# Building a Minibinder for Riboflavin Kinase, Mutation by Mutation

Target, riboflavin kinase: MKILKGKVVSGLGNFSYWIEKLQEYYLSKTGMKFFPGTLNIQLDQPYHLPKNVIRLEKEEYGGTVSVSIVPCQIFGRDAFILRTDKNNTESGDHPKTIIEIACNVKLRELYNLKDNDLIEVEIHDVRFI

Starting design, a 63-residue minibinder: KKRKLYAIELVDKNGLKWYIYFTADEPKEQLEKVKKRKELFSKKSYEEFIRKIEKLIKELEKQ

Computed backbone of the complex, before any changes:
């Protein structure tokens, strides 16, 4: 288990559009229907993806960008970190010090979050069987 | 207390990889959910999923 600490920030890009477009694919990968949007958190240090991670591959949906998906918890609630391969190779909109969290609710609204609020994210070990 | 997650892959008839997540407390619930949607998955993948999750359930019940 790893705990990430950071602050809420406003992000770039539009994961909202892609979550809506690809909702069935994210459902197959996570078992969760995502609110169309992500919560962005600025970390003091880069977050490096684990070696074994859930993938939505571009070939699976006929697109151009693959996404890594990491289960986590925030406020004791199940959630998922989403990171595109573009961002993970630093050719996208966000550096590795930004993590983007998808959940089945709008976290900003549910927890009345504002920019610069301090947040903890728990990343749990996953045993792939 | 540490939370341990398990993930088991399924492949649907279109070739899309699905992942079934659960904690040690939930494997039977996940098994029943997948059984209700059996026709979505390739036969080979479904049979392998059943084998894996039933083996895990048996191991967890010995604890």
């Amino acid at each position: 288990m790893k705990i990430l600490k950071g602050k809420v920030v406003s992000g770039l890009g539009n994961f909202s559009y892609w979550i809506e477009k690809l909702q069935e694919y994210y459902l197959s990968k996570t078992g969760m229907k995502f609110f169309p949007g992500t919560l962005n958190i600025q970390l003091d240090q880069p977050y490096h993806l684990p070696k074994n991670v859930i993938r939505l591959e571009k070939e699976e949906y006929g697109g151009t960008v693959s996404v890594s998906i990491v289960p986590c918890q925030i406020f004791g609630r199940d959630a998922f970190i989403l990171r595109t391969d573009k961002n993970n190779t630093e050719s996208g909109d966000h550096p590795k010090t930004i993590i983007e969290i998808a959940c089945n609710v709008k976290l900003r609204e549910l927890y009345n979050l504002k920019d610069n609020d301090l947040i903890e994210v728990e990343i749990h070990d996953v045993r792939f069987i | 207390k540490k939370r341990k997650l398990y993930a088991i892959e399924l492949v649907d008839k279109n070739g899309l990889k699905w992942y079934i997540y659960f904690t040690a407390d939930e494997p039977k619930e996940q098994l029943e959910k997948v059984k209700k949607r059996k026709e979505l998955f390739s036969k080979k993948s479904y049979e392998e999923f059943i084998r894996k999750i039933e083996k895990l359930i048996k191991e967890l019940e010995k604890q």

Riboflavin kinase is the enzyme that converts vitamin B2 into the cofactor FMN. Each design below applies a few mutations to the incumbent, the best design so far, and replaces it only if the prediction improves. Everything here, from the structures to the binding outcomes, is computed; nothing has been measured.

## The site

The heart of the site is the target's last strand, E122 to F128, ending at I129. The binder's first strand (residues 4 to 8) lies alongside it, with L5 and A7 forming backbone hydrogen bonds to D125, R127 and I129. The binder's second strand (16 to 21) crosses a helical stretch of the target, E24 to T30, and reaches the apolar residues I54, P71 and F80. From the binder's second helix, K52 and L56 meet I129. The surface is mixed: greasy patches sit beside acidic residues such as E24, E60 and D125.

## R3N, L5K and K17H

In the starting design, R3 packs against the target's Q73 and H124 and forms a salt bridge with D78. L5 sits on P71, H124 and V126, while K17 makes backbone hydrogen bonds to K29 and E60. This design changes all three.

The modelled interface deteriorates sharply, so the incumbent stays. N3 keeps only a faint touch on H124. K5 finds a salt bridge with D78 but loses P71, H124 and the backbone bond to D125; H17 keeps its backbone bonds. A likely reason is that a charged lysine suits L5's apolar surroundings poorly.

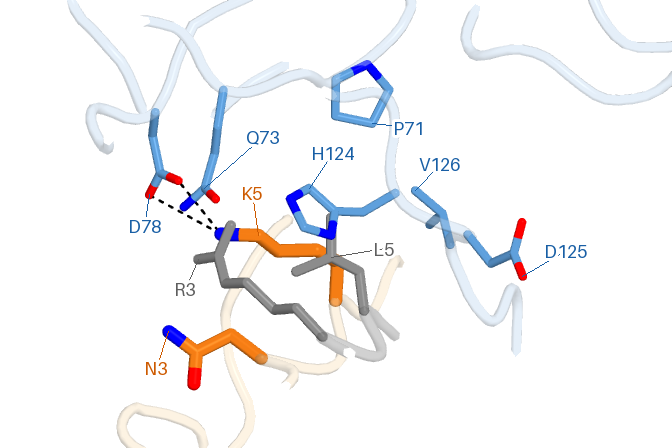
Close-up of L5K and R3N, with the old side chains in gray, the new ones in orange and the target's residues, including P71, D78, H124 and V126, in blue. Here and below, any dashes link polar atoms that lie close in one sampled model; some don't hold up in repeat predictions, and the text doesn't count them.

## I8Q, K52E and L56I

These three binder residues converge on the target's I129. I8 and L56 pack against it, and K52 adds a side-chain hydrogen bond to its backbone.

Together the mutations are predicted to be strongly deleterious, and none is kept. All three new residues still touch I129, but the hydrogen bond from position 52 is gone, and Y19 loses its contact with F128. I129 ends the modelled chain, where a negative carboxylate is expected, so the acidic E52 is probably a poor neighbor.

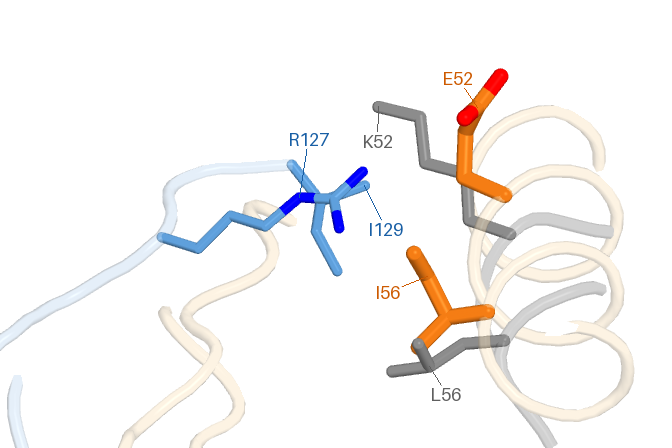
Close-up of K52E and L56I beside the target's R127 and I129.

## R3K, Y6W and Y19Q

Again starting from the original design, this one alters R3, Y6, which packs on the target's R127 and I129, and Y19. Y19 pairs with S28 through its backbone while its ring covers K29, I54 and F128.

The mutations are expected to hurt badly, and the incumbent holds. W6 keeps both of its contacts. K3 gains a backbone hydrogen bond to H124 but loses Q73 and the salt bridge with D78. Q19 keeps the backbone pairing yet no longer reaches F128, perhaps because a polar amide is a weak substitute for an aromatic ring there.

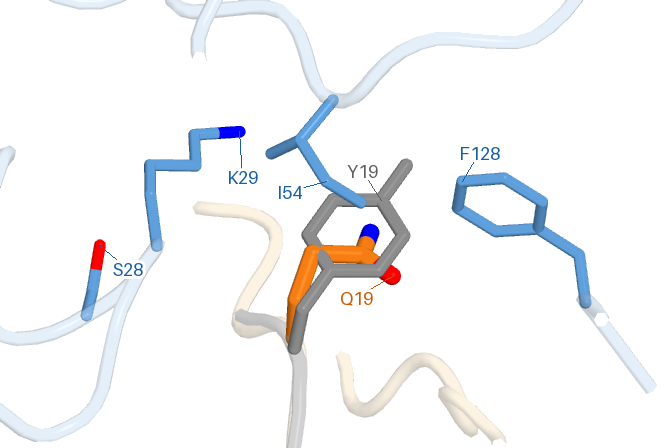
Close-up of Y19Q near the target's S28, K29, I54 and F128.

## A7G and W18Y

A7 pairs with the target's R127 and I129 through its backbone, and its small side chain rests on F128. W18 packs on S28. Here both residues become smaller.

The modelled interaction gets much weaker, to the point that the binder has no reliably predicted position on the target. The incumbent is unchanged. Without a trustworthy placement there are no new contacts to interpret, and the two mutations can't be separated.

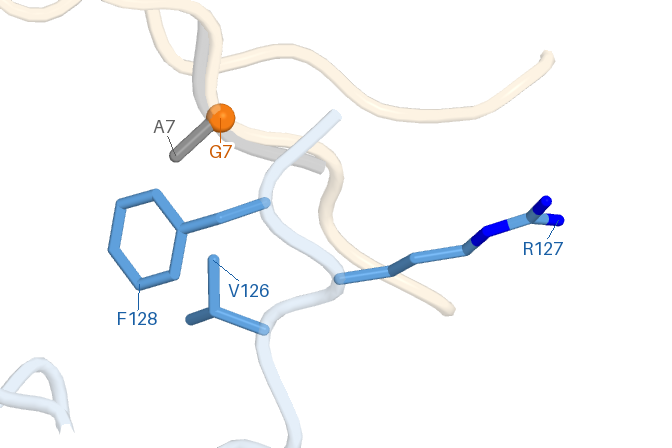
Close-up of A7G near the target's V126, R127 and F128.

## K4R, L5V and Y21F

K4 only grazes the target's D125. L5 covers P71, H124 and V126, and Y21 packs on T30, I54, P71 and F80. All three mutations are conservative.

The combination is predicted to be neutral, so nothing is carried forward. R4 gains a salt bridge with D125 but sits near the like-charged R127. V5 keeps its backbone bonds and H124 while losing P71 and V126. F21 retains every contact of Y21, which suggests that the tyrosine's hydroxyl matters little there.

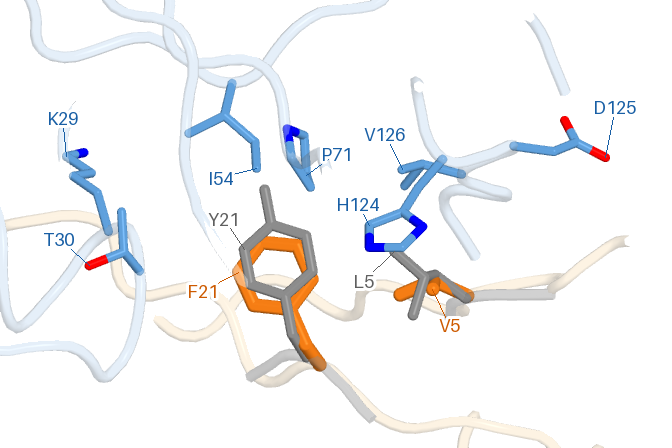
Close-up of Y21F and L5V among target residues including T30, I54, P71, H124 and V126.

## R3K, A7V and L16N

L16 packs on the target's Y25, S28 and E60. This design makes it polar, enlarges A7 to valine and again replaces R3 with lysine.

The modelled interface deteriorates, though less severely than in most of the designs before it, and the mutations are dropped. V7 keeps its backbone bonds and F128, and adds V126. N16 barely reaches Y25 and E60, K3 hardly touches H124, and Y19 loses F128. The short N16 may simply offer too little surface, but its partners could share the blame.

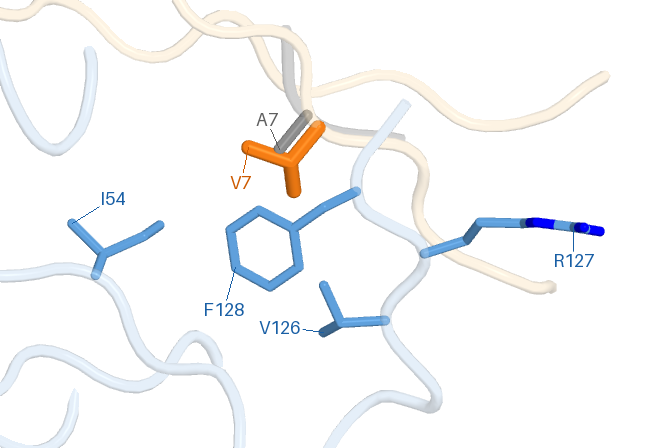
Close-up of A7V near the target's I54, V126, R127 and F128.

## L5K, K17R and L56E

L5K returns, now with K17R and with L56E, which puts an acid where leucine packs on the target's I129.

The combination is predicted to be highly deleterious, and the incumbent survives. The binder's modelled placement is too uncertain to say what the new side chains touch. Two apolar contact residues becoming charged is a plausible cause, but the contacts can't confirm it.

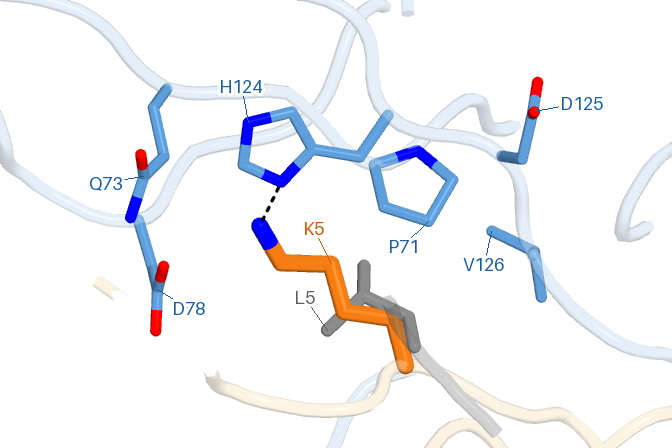
Close-up of L5K near target residues including P71, D78, H124 and V126.

## L16R, K17N and Y21L

All three mutations fall on the second strand. L16 packs on the target's Y25, S28 and E60; K17 bonds through its backbone to K29 and E60; Y21 covers T30, I54, P71 and F80.

The modelled interface improves, and all three mutations are carried forward. R16 forms a salt bridge with E24 while still packing on Y25 and S28. N17's backbone now bonds to S28, and L21 keeps all of Y21's contacts except P71. The new pairing of opposite charges at E24 is a sensible explanation, though no design tests L16R alone.

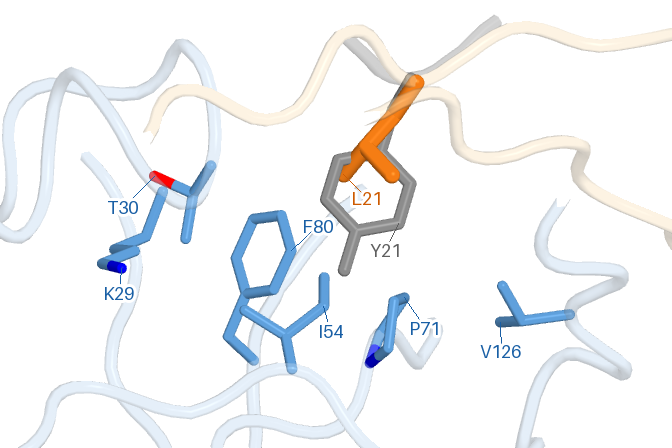
Close-up of Y21L near target residues including T30, I54, P71 and F80.

## I8F and R16N

The new incumbent has R16 bridging to the target's E24, and I8 still packs on I129. This design enlarges I8 and removes the charge at 16.

The mutations are expected to hurt severely, and the incumbent keeps both original residues. The model no longer places the binder with confidence, so the contacts offer no explanation. Losing the charge opposite E24 may contribute.

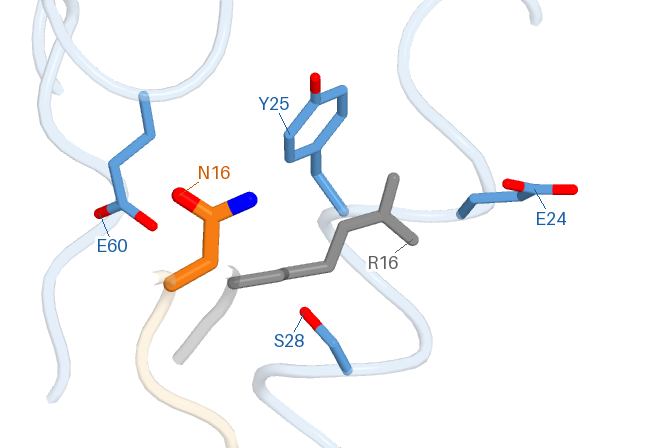
Close-up of R16N near the target's E24, Y25, S28 and E60.

## K4N and N17K

In the incumbent, K4 packs on the target's R127, and N17 makes a backbone hydrogen bond to S28. N17K restores the starting residue at that position.

The pair is predicted to be beneficial and becomes part of the incumbent. N4 only grazes D125, and K17 keeps the same backbone bond to S28. The contacts explain little of the gain; removing a positive charge beside R127 may help.

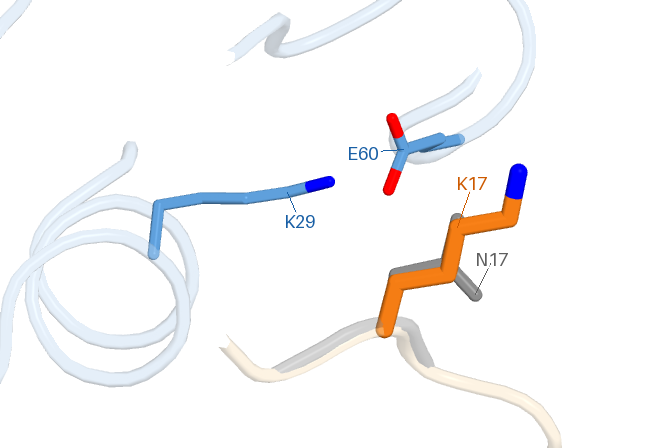
Close-up of N17K near the target's K29 and E60.

## R16W and Y19W

Two tryptophans replace R16, with its salt bridge to the target's E24, and Y19, which combines backbone pairing to S28 with packing on K29, I54 and F128.

The modelled interaction gets far weaker, so both mutations are discarded. W16 barely meets E60 and has lost E24, Y25 and S28. W19 still packs on I54 and F128, but its contact with K29 and its backbone bond to S28 are gone. The extra bulk may be hard to fit into this strand.

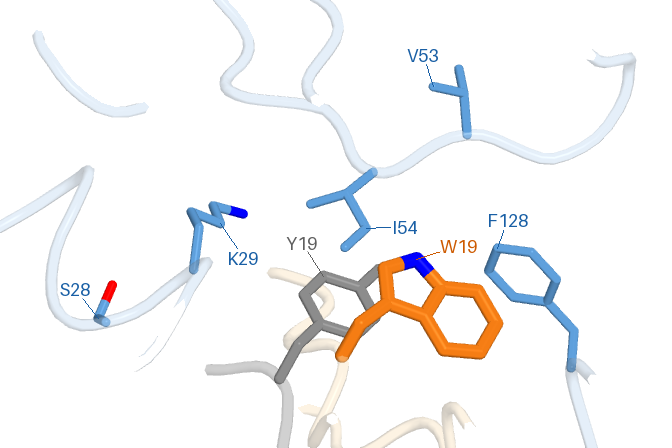
Close-up of Y19W near target residues including S28, K29, I54 and F128.

## R16F and L56Q

Here R16 becomes aromatic, and L56, which packs on the target's I129, becomes polar.

The pair is predicted to be deleterious, by a moderate margin, and the incumbent remains. F16 keeps Y25 but loses S28 and the salt bridge, while Q56 still packs on I129. K17's backbone bond shifts from S28 to K29. A neutral ring can't answer E24's negative charge, which may account for part of the loss.

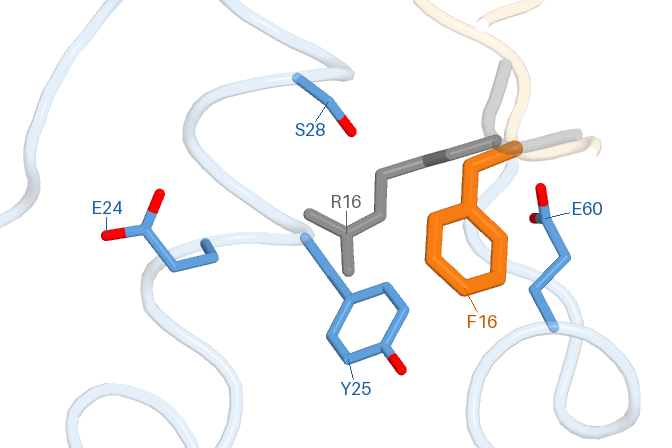
Close-up of R16F near the target's E24, Y25, S28 and E60.

## L5I, A7G and R16N

L5, A7 and R16 all change at once, touching both strands of the binder.

The modelled interface deteriorates clearly, and none of the three is adopted. I5 keeps its backbone bonds, H124 and V126, but not P71. G7 keeps its backbone bonds but loses F128, and N16 retains only light touches on Y25 and E60. Lost side-chain contact at several points fits the result, without showing which loss matters most.

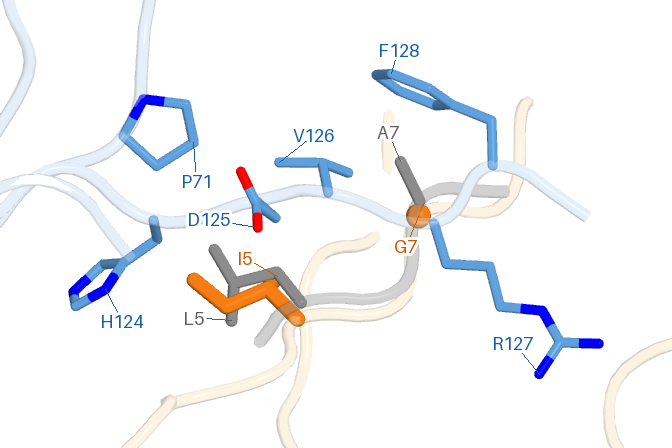
Close-up of L5I and A7G near target residues including P71, H124, V126 and F128.

## K1M and A7G

K1 barely touches the target's E122, so this design comes close to testing A7G alone.

It is expected to hurt, and the incumbent stands. M1 makes only faint contact with Q73 and E122. G7 preserves its backbone bonds to R127 and I129 but loses the packing on F128. Alanine's small apolar side chain therefore seems useful, although K1M may also play a part.

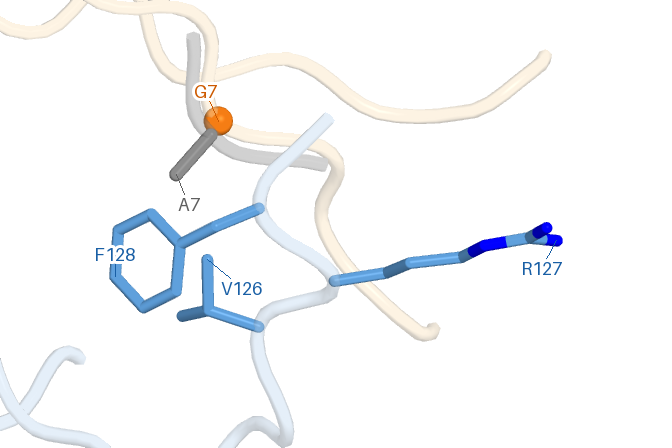
Close-up of A7G near the target's V126, R127 and F128.

## L5M, A7G and I8Y

Three neighbors on the first strand change together. I8 packs on the target's I129, close to K52 and L56.

The modelled interface deteriorates sharply, leaving the incumbent in place. M5 loses P71, and G7 loses F128. Y8 still packs on I129, but K52 and L56 both lose their contacts with it. The larger tyrosine may crowd out these neighbors.

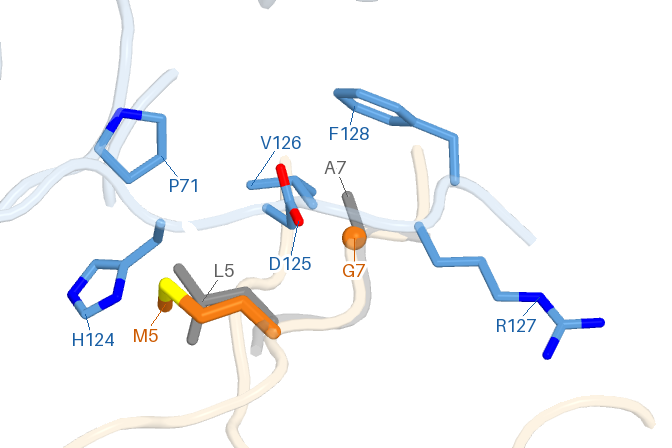
Close-up of L5M and A7G near target residues including P71, H124, V126 and F128.

## L5N and L21Q

Both mutations put a polar amide in place of leucine. L5 covers the target's P71, H124 and V126; L21 covers T30, I54 and F80.

Together they are predicted to be strongly deleterious, and both leucines stay. N5 keeps V126 and the backbone bond to R127 but loses P71, H124 and the bond to D125. Q21 gains a side-chain hydrogen bond to K29's backbone at the cost of all three packing contacts. Polar groups probably suit these apolar patches poorly.

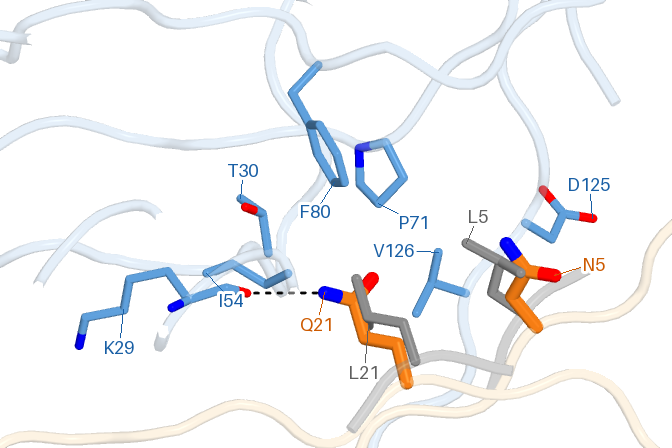
Close-up of L5N and L21Q near target residues including P71, V126, I54 and F80.

## R3K, A7K and L56M

In the incumbent, R3 bonds through its backbone to the target's H124, A7 rests on F128, and L56 packs on I129.

The modelled interaction gets much weaker, and the incumbent is untouched. The binder's predicted position is unreliable, so there are no contacts to compare. A long, charged lysine in place of the small A7 is a plausible problem, but it isn't isolated.

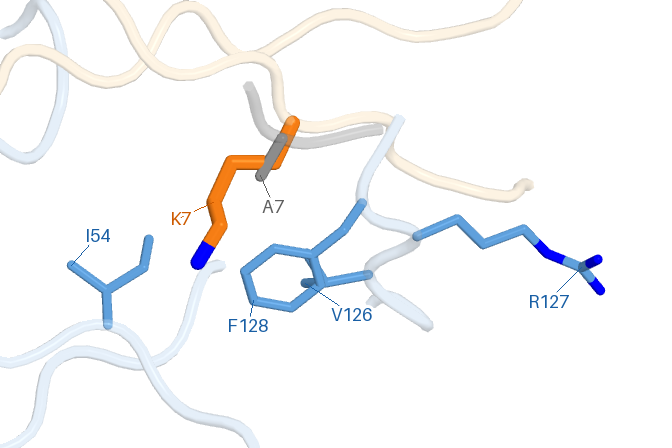
Close-up of A7K near the target's I54, V126, R127 and F128.

## The final design

The last incumbent is the overall best, and is predicted to improve on the start. It carries K4N, L16R and Y21L; position 17 is lysine again.

Final design: KKRNLYAIELVDKNGRKWYILFTADEPKEQLEKVKKRKELFSKKSYEEFIRKIEKLIKELEKQ

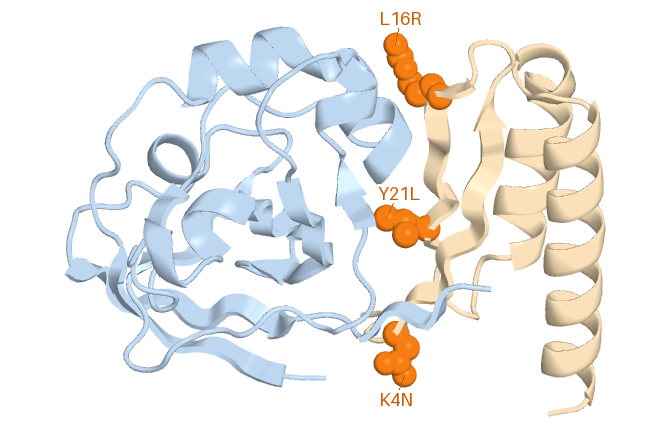
The whole final complex, with the target in pale blue, the binder in pale orange and the side chains that differ from the start shown as orange spheres.

## What this target wants from a binder

The predictions favor a first strand that pairs with the target's final strand and presents small or apolar side chains. Leucine at 5 is the safest choice: valine appears in a neutral combination, while every design with lysine or asparagine there does badly. Alanine suits position 7 beside F128, and glycine loses in every design that includes it. Isoleucine at 8 is also best left alone, since glutamine, phenylalanine and tyrosine all appear in sharply worse designs.

On the second strand, position 16 favors arginine, which can pair with E24 and still pack nearby. Asparagine, phenylalanine and tryptophan there all come with losses. Tyrosine at 19 pairs through its backbone and covers I54 and F128, and neither glutamine nor tryptophan replaces it well. Position 21 needs an apolar surface, which leucine or an aromatic ring provides and glutamine does not.

At I129, the predictions favor keeping K52 and L56, with an acid at 52 looking especially risky. Position 17 is more forgiving, as both asparagine and lysine occur in improved designs, and its contacts run through the backbone.

Most of these mutations were tried in combination, so the lessons are tendencies rather than proven single effects. The broad pattern is to match grease with grease, place positive charge near E24, and avoid polar, charged or oversized side chains where the strands pack closely.